Q: The target is a Peptidase A2 domain-containing protein from Bacillota.

Target sequence: MNIHMEDGLPIVSVSLGYKGRILILNNVLLDTGCSNTIFDTDEVEEVGLIIDRKNGRPTRMYGVGGESELCFEQTIRDLEIDNFLLDSFQLQLGITKETYGFNGILGIDFMIKSGLVIDLKEKTAYRK

Starting nanobody, numbered sequentially: QVQLVESGGGLVQPGGSLRLSCAASGFTFSTYIMGWFRQDPGKEREFVAALSWNGGTAAYADSVKGRFTISRDNAKNTLYLQMNNPKPEDTAVYYCARFRSRTFVNSADEYDYWGQGTQVTVSS

Modelled complex:
């Protein structure tokens, strides 16, 4: 992944694969300070990543400035992020575009599972 | 007028390597997602890889992950497919294509311009 610095923040694009379809999602924040990965509901709905109102768990995501936003956490099977297959992954879905201006946040959970290396000098992120 | 011209196809042995090129003209190449597809005679076109406009994000079909690498040189208006460790099942005509739609990079219907193709044959 190439990192674009915008207002001092590391922004990437990622490929998302789900149910045999692949999209490239732009304007995703790389955030080592966020424990959970979240995608914007409107941006990922078409690939089939939809809030499960019956089995999803409502939770709060806290942004810069102390504001919180309601989001939903649910287990997604066979999600592919950046060509890395996640057999089972706790994904959050919320209104990150309206709340923070990002189409999503890649958090520590994905970074650990994928073995992501962030090179801030070369402005790249890759897997070993 | 948009043109995509593939080159670099040919005969390759299993375990070897081959690099395909796609020369683009008639549009602002650096603003488009680009893809590679392949087709055997009598079969549907199959997604191989797609690459974001700046080259920073790639998507691959499961069948080529870890073996093929998509890349681009925006200064030369050229898309590449590096084919390492090819297998007989990789034998096909390979097409370069320009992504037009906003959604699925692995759907051939979402690409508006196609090259003429270049034949890759992996000996068995």
């Amino acid at each position: 992944m190439n990192i674009h610095m915008e207002d001092g923040l590391p922004i990437v694009s990622v490929s998302l694969g789900y149910k045999g379809r692949i999209l490239i999602l732009n304007n995703v924040l790389l955030d080592t300070g966020c424990s959970n990965t979240i995608f914007d509901t409107d941006e990922v709905e078409e690939v089939g990543l939809i809030i499960d109102r019956k089995n999803g768990r409502p939770t709060r995501m806290y942004g810069v400035g102390g504001e919180s936003e309601l989001c939903f956490e649910q287990t997604i099977r066979d999600l592919e992020i950046d060509n890395f297959l996640l057999d089972s992954f706790q994904l959050q879905l919320g209104i990150t575009k309206e709340t923070y201006g990002f189409n999503g946040i890649l958090g520590i959970d994905f970074m650990i599972k994928s073995g992501l290396v962030i090179d801030l000098k070369e402005k790249t992120a890759y897997r070993k | 007028q948009v043109q995509l011209v593939e080159s670099g196809g040919g005969l390759v042995q299993p375990g070897g390597s081959l690099r395909l090129s796609c020369a683009a003209s008639g549009f602002t190449f650096s603003t488009y997602i680009m893809g590679w597809f392949r087709q055997d005679p009598g079969k549907e076109r199959e997604f191989v890889a797609a690459l974001s406009w700046n080259g920073g994000t790639a998507a691959y079909a499961d069948s080529v992950k870890g073996r093929f690498t998509i890349s681009r040189d925006n200064a030369k208006n050229t898309l590449y497919l590096q084919m390492n460790n090819p297998k007989p099942e990789d034998t096909a005509v390979y097409y370069c294509a320009r992504f037009r739609s906003r959604t699925f990079v692995n759907s051939a219907d979402e690409y508006d311009y196609w090259g003429q193709g270049t034949q890759v044959t992996v000996s068995s």

All structures and binding outcomes here are computed, not measured.

Would the binder replacements p.Phe104Leu and p.Ser107Asp, in CDR3, be a predicted gain or loss?

A: A gain, making this variant the incumbent. Leu104 lies against target Arg21, Glu46 and Val47, as phenylalanine does, while neither residue at 107 keeps a target contact. Binder Gly56 and Tyr60 lose backbone hydrogen bonds, so the contacts leave the gain unexplained.

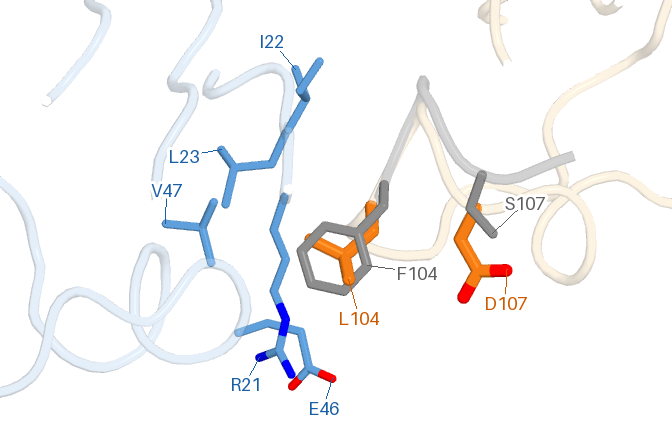
The site of p.Phe104Leu and p.Ser107Asp, with target Arg21, Glu46 and Val47; old side chains are gray, new ones orange and target residues blue. The close-ups each come from a single predicted structure, whose polar contacts are dashed; some don't hold up in repeat predictions, and the text doesn't count them.

Q: Do p.Leu51Ala and p.Gly56Lys, in CDR2, strengthen the predicted hold?

A: No, it gets much weaker. Position 51 only grazes target Ile24 either way. Lys56 rests against target Asn2, which glycine merely brushes. The loop may need glycine's flexibility, or Leu51's support, but the pair cannot be separated.

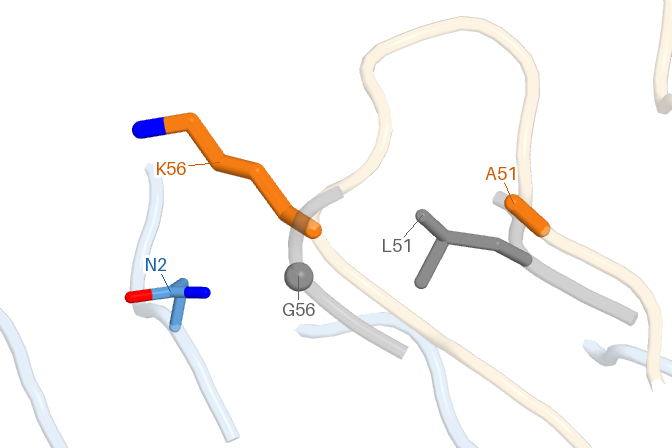
Replacements p.Leu51Ala and p.Gly56Lys, with target Asn2.

Q: Where does p.Asn54Asp, in CDR2, land in the predictions relative to the incumbent?

A: Above it, and it is carried forward. Asparagine hardly reaches target Asn2, whereas Asp54 nestles against it, bonds to it through the backbone and hydrogen-bonds to target His4. Binder Trp53 also meets His4, and Gly56 forms a backbone bond with target Met1. The carboxylate, a good hydrogen-bond acceptor, plausibly anchors the loop at the target's N-terminus.

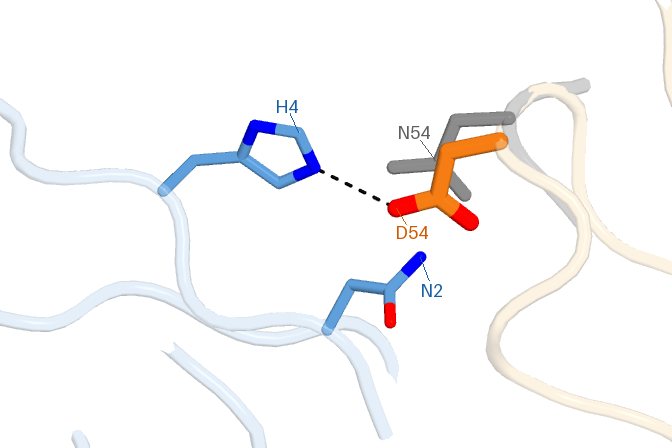
Replacement p.Asn54Asp, with target Asn2 and His4.

Q: Does p.Gly56Leu give better predicted affinity than the incumbent?

A: No, far poorer. Leu56 leans on target Asn2, but the backbone bond to Met1 disappears, and binder Asp54 loses its hold on Asn2. Binder Trp53 shifts from target His4 to Asn26. A bulky side chain here seems to displace the loop, as may also happen with lysine.

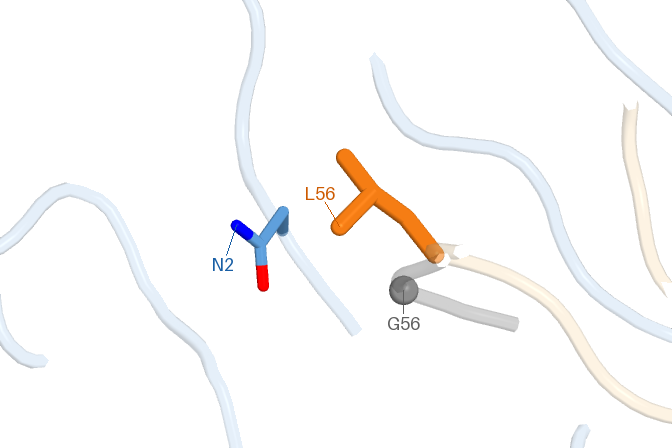
Replacement p.Gly56Leu, with target Asn2.

Q: Would p.Asp54Lys be expected to bind less well than the incumbent?

A: Yes, far less well. The variant has no reliable predicted placement, so its contacts cannot be read. A long, positive side chain presumably cannot take over aspartate's role with target Asn2 and His4.

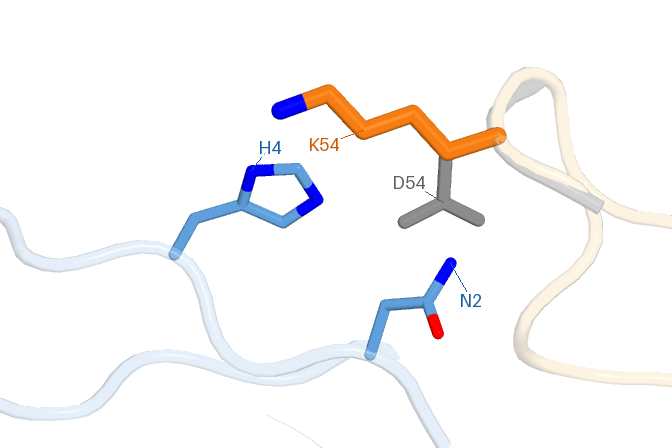
Replacement p.Asp54Lys laid onto the incumbent's pose, with target Asn2 and His4.

Q: Do p.Gly55Gln in CDR2 and p.Arg102Phe in CDR3 weaken or strengthen the modelled grip?

A: They weaken it. Gln55 only skims target Asn2, like glycine, and Phe102 gives up arginine's faint contact with target Leu23. Binder Thr57 gains contact with target Ile24. These small shifts do not clearly explain the loss.

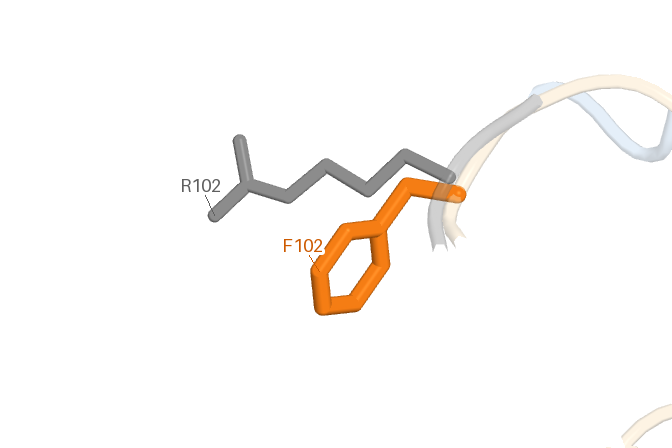
Replacement p.Arg102Phe, with no target residue close enough to draw.

Q: Would p.Thr103Met and p.Asn106Ile, in CDR3, be a predicted gain or loss?

A: A large loss. Met103 touches target Glu46 as threonine does. Ile106 stays against target Arg21 and Ile22, but lacks asparagine's hydrogen bonds to the Gly20 and Ile22 backbone. Leaving those polar groups unpartnered is a likely cost, though methionine may contribute.

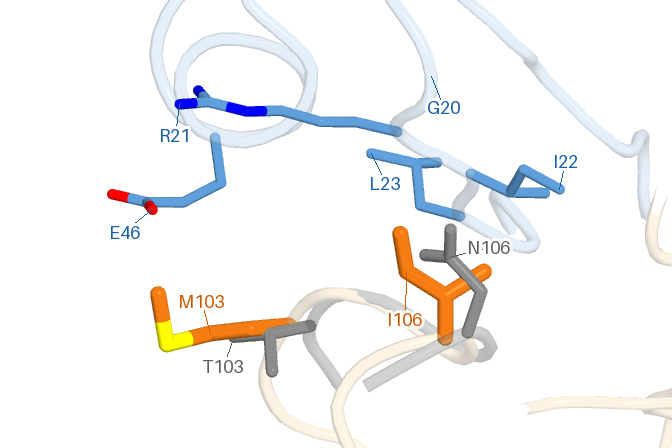
Replacements p.Thr103Met and p.Asn106Ile, with target Gly20, Arg21, Ile22 and Glu46.

Q: Do p.Trp53Gly in CDR2 and p.Phe99Leu in CDR3 strengthen predicted binding?

A: Yes, and this variant becomes the incumbent. Gly53 gives up tryptophan's contact with target His4, and position 99 has no lasting target contact before or after. Binder Arg102 now reaches target Asn26, while Thr103 loses its packing against Glu46. Removing bulk may let the loops settle differently, but neither replacement can be credited alone.

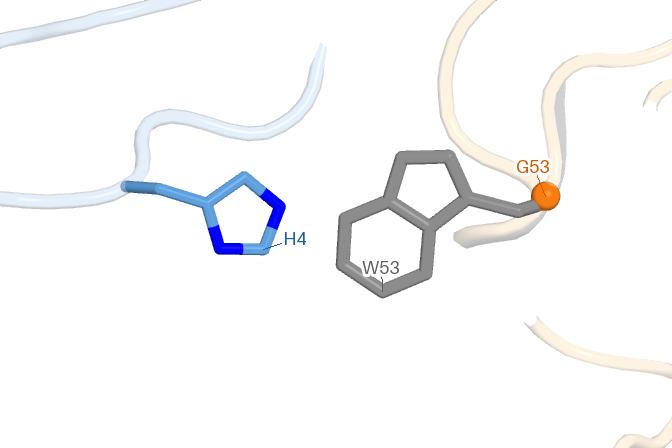
Replacement p.Trp53Gly, with target His4.

Q: Where do the predictions put p.Asp54Ala with p.Ala59Thr, both in CDR2?

A: Far below the incumbent. Ala54 loses target Asn2 and His4, and binder Gly56 loses its bond to Met1. Thr59 presses on target Ile22, which alanine only grazes, while binder framework Phe47 loses that contact. The missing aspartate anchor is a plausible cause, though not isolated here.

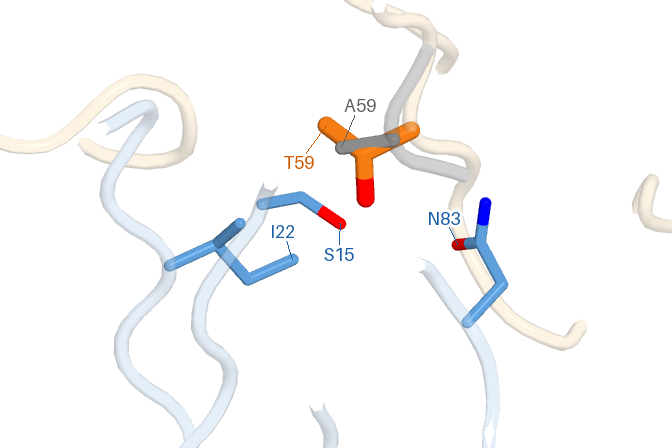
Replacement p.Ala59Thr, with target Ser15, Ile22 and Asn83.

Q: Do p.Gly55Thr and p.Ala59Tyr give better predicted affinity?

A: No, much poorer. Both add contacts: Thr55 hydrogen-bonds to target Asn2 and Ser13, and Tyr59 lies against target Ser15, Ile22 and Glu80, bonding to the last. However, the bonds from binder Asp54 to His4 and Gly56 to Met1 vanish. The new contacts apparently come at the expense of a better loop arrangement.

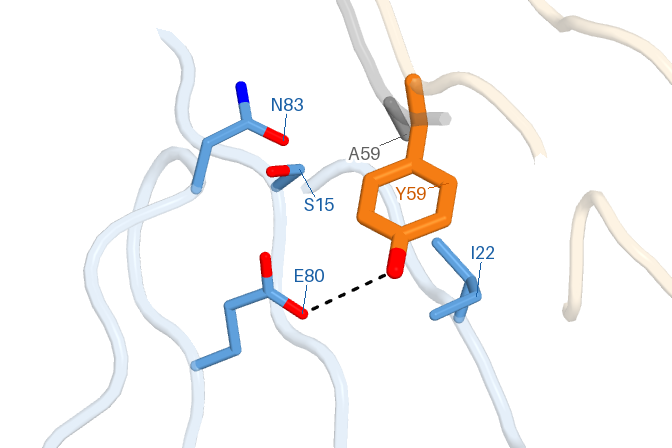
Replacement p.Ala59Tyr, with target Ser15, Ile22, Glu80 and Asn83.

Q: Would p.Asn106Ser be expected to bind less well?

A: Yes, less well. Serine still bonds to the target's Ile22 backbone but no longer to Gly20, perhaps because it is shorter. Binder Thr103 trades its hydrogen bond with target Glu46 for a backbone bond with Ile24, and Arg102 leaves target Asn26, suggesting that CDR3 shifts.

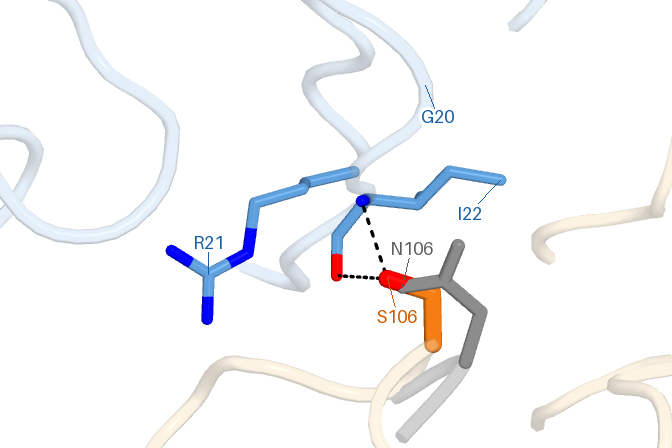
Replacement p.Asn106Ser, with target Gly20, Arg21 and Ile22.

Q: Do p.Asp54Asn and p.Leu104Phe, both restoring starting residues, weaken or strengthen the modelled grip?

A: They weaken it greatly. Phe104 meets the same target residues as leucine, but Asn54 keeps no hold on target Asn2 or His4, and binder Gly56 loses Met1. Binder Tyr60 and Lys65 gain contacts with target Asn83. The result fits a preference for aspartate at 54, though phenylalanine may share the cost.

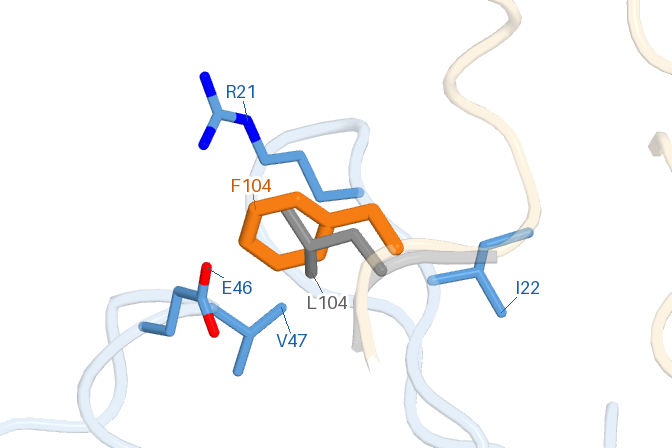
Replacement p.Leu104Phe, with target Arg21, Glu46 and Val47.

Q: Would p.Ala50Ser in CDR2 with p.Asn106Asp be a predicted gain or loss?

A: A large loss. Position 50 just brushes target Ile24 either way. Asp106 retains a bond to the target's Ile22 backbone but loses Gly20. Unlike asparagine, a charged aspartate side chain cannot donate a hydrogen bond to a backbone carbonyl, which may matter here. Serine's share is unknown.

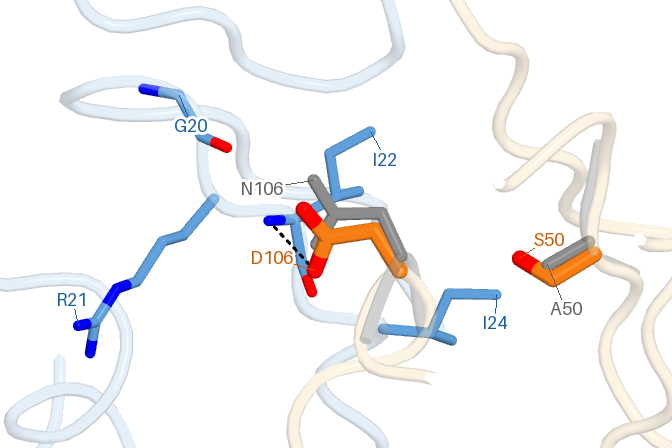
Replacements p.Ala50Ser and p.Asn106Asp, with target Gly20, Arg21, Ile22 and Ile24.

Q: Do p.Asp54Arg and p.Leu104Phe strengthen the predicted hold?

A: No, it gets much weaker. Phe104 adds target Leu23 to its neighbours, but Arg54 loses Asn2 and scarcely reaches His4, and binder Gly56 again loses Met1. This echoes the lysine result at 54, although arginine is not tested alone.

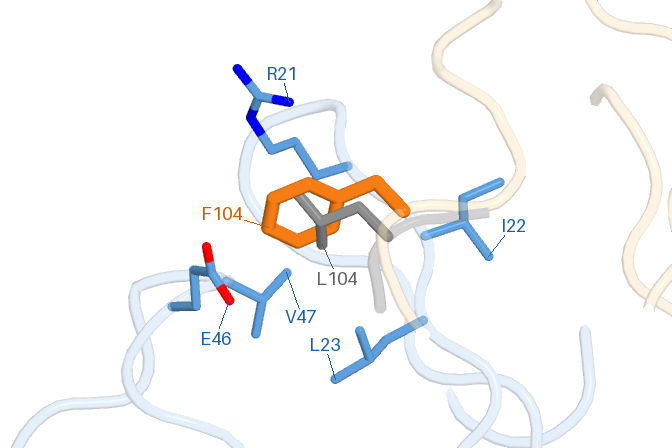
Replacement p.Leu104Phe, with target Arg21, Leu23, Glu46 and Val47.

Q: Where does p.Ala59Gly land in the predictions?

A: On par with the incumbent, which stays. Glycine, like alanine, lightly brushes target Ser15, Ile22 and Asn83, and it also grazes Ile24. The methyl group appears to contribute little.

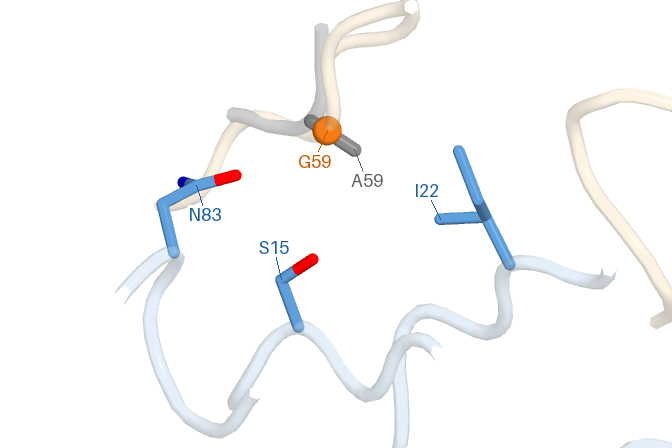
Replacement p.Ala59Gly, with target Ser15, Ile22 and Asn83.

Q: Do p.Val105Ser and p.Asn106Ser, in CDR3, give better predicted affinity?

A: No, far poorer, and the complex cannot be modelled with confidence. In the incumbent, Val105 pairs with the backbone of target Ile22 and sits against the Ile22 and Ile24 side chains. Since p.Asn106Ser alone costs less, losing valine's hydrophobic contact probably adds to the damage.

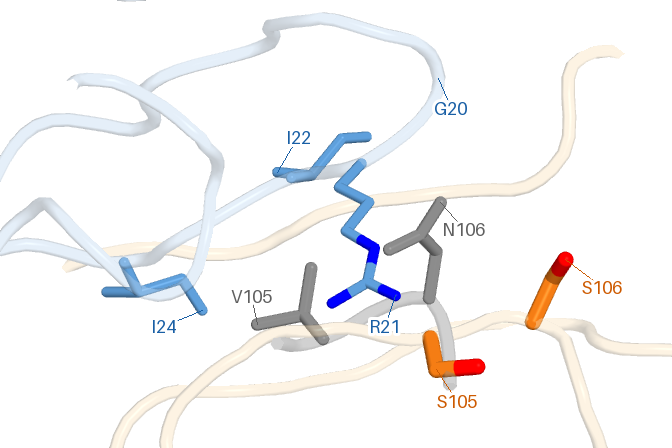
Replacements p.Val105Ser and p.Asn106Ser, with target Gly20, Arg21, Ile22 and Ile24.

Q: Would p.Thr57Ile in CDR2 with p.Arg102Ile be expected to bind less well?

A: Yes, less well. Ile102 touches target Asn26 as arginine does. Ile57 keeps target Ser13, Val14 and Ser15 and adds Met1 and Ile24, but lacks the hydroxyl that bonds to the Ser13 backbone. Binder Gly56 also loses its bond to Met1, while Asp54 gains one to Asn2. Extra packing may not repay the lost bonds, though the replacements are not separated.

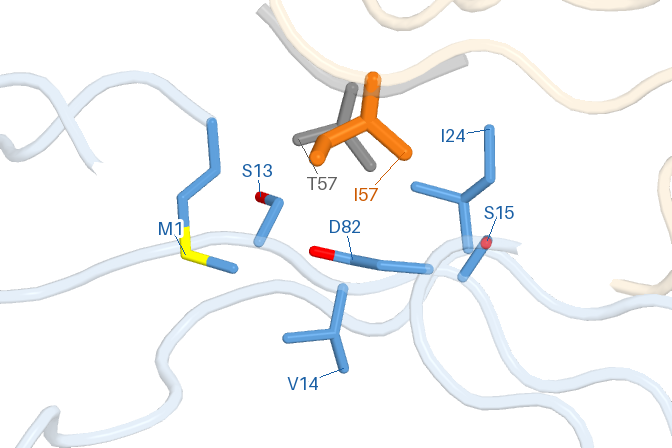
Replacement p.Thr57Ile, with target Met1, Ser13, Val14, Ser15 and Ile24.

Q: Which design is best overall?

A: The incumbent carrying p.Trp53Gly, p.Asn54Asp, p.Phe99Leu, p.Phe104Leu and p.Ser107Asp. It is predicted to bind far better than the starting nanobody, with a confidently modelled interface.

Final sequence: QVQLVESGGGLVQPGGSLRLSCAASGFTFSTYIMGWFRQDPGKEREFVAALSGDGGTAAYADSVKGRFTISRDNAKNTLYLQMNNPKPEDTAVYYCARLRSRTLVNDADEYDYWGQGTQVTVSS

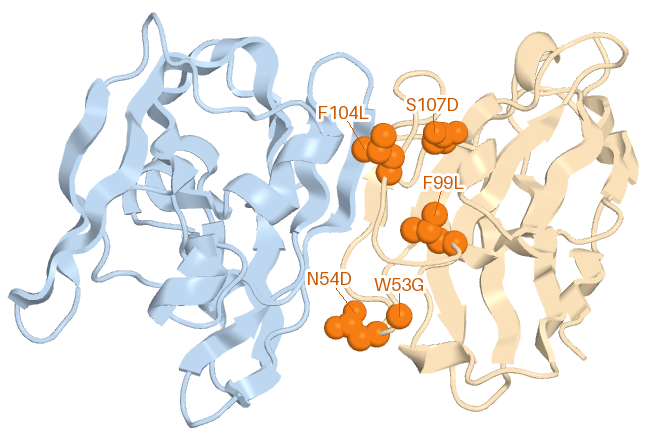
The whole final complex, with the target pale blue, the binder pale orange and side chains differing from the start as orange spheres.

Q: What does this target want from a binder?

A: The predictions favor two anchoring loops. In CDR2, Asp54 engages target Asn2 and His4, Gly56 bonds to the Met1 backbone, and Thr57 offers a hydroxyl to the Ser13 backbone. In CDR3, hydrophobic Val105 covers target Ile22 and Ile24, while Asn106's amide reaches the Gly20 and Ile22 backbone. Nearby, Leu104 fits against target Arg21, Glu46 and Val47, and Thr103 bonds to Glu46. Binder Ala58 and Lys65 add a backbone bond to target Asn83 and a salt bridge to Glu80, though neither is varied.

The best evidence from single replacements supports aspartate at 54, glycine at 56 and asparagine at 106, with alanine or glycine equally acceptable at 59. Smaller residues at 53, 99 and 104, and aspartate at 107, are favored only as parts of pairs. The predictions argue against positive charge at 54, bulk at 56 and, more tentatively, larger residues at 55 or 59 and a polar one at 105. Added contacts tend not to help when they displace the hydrogen bonds that anchor the loops.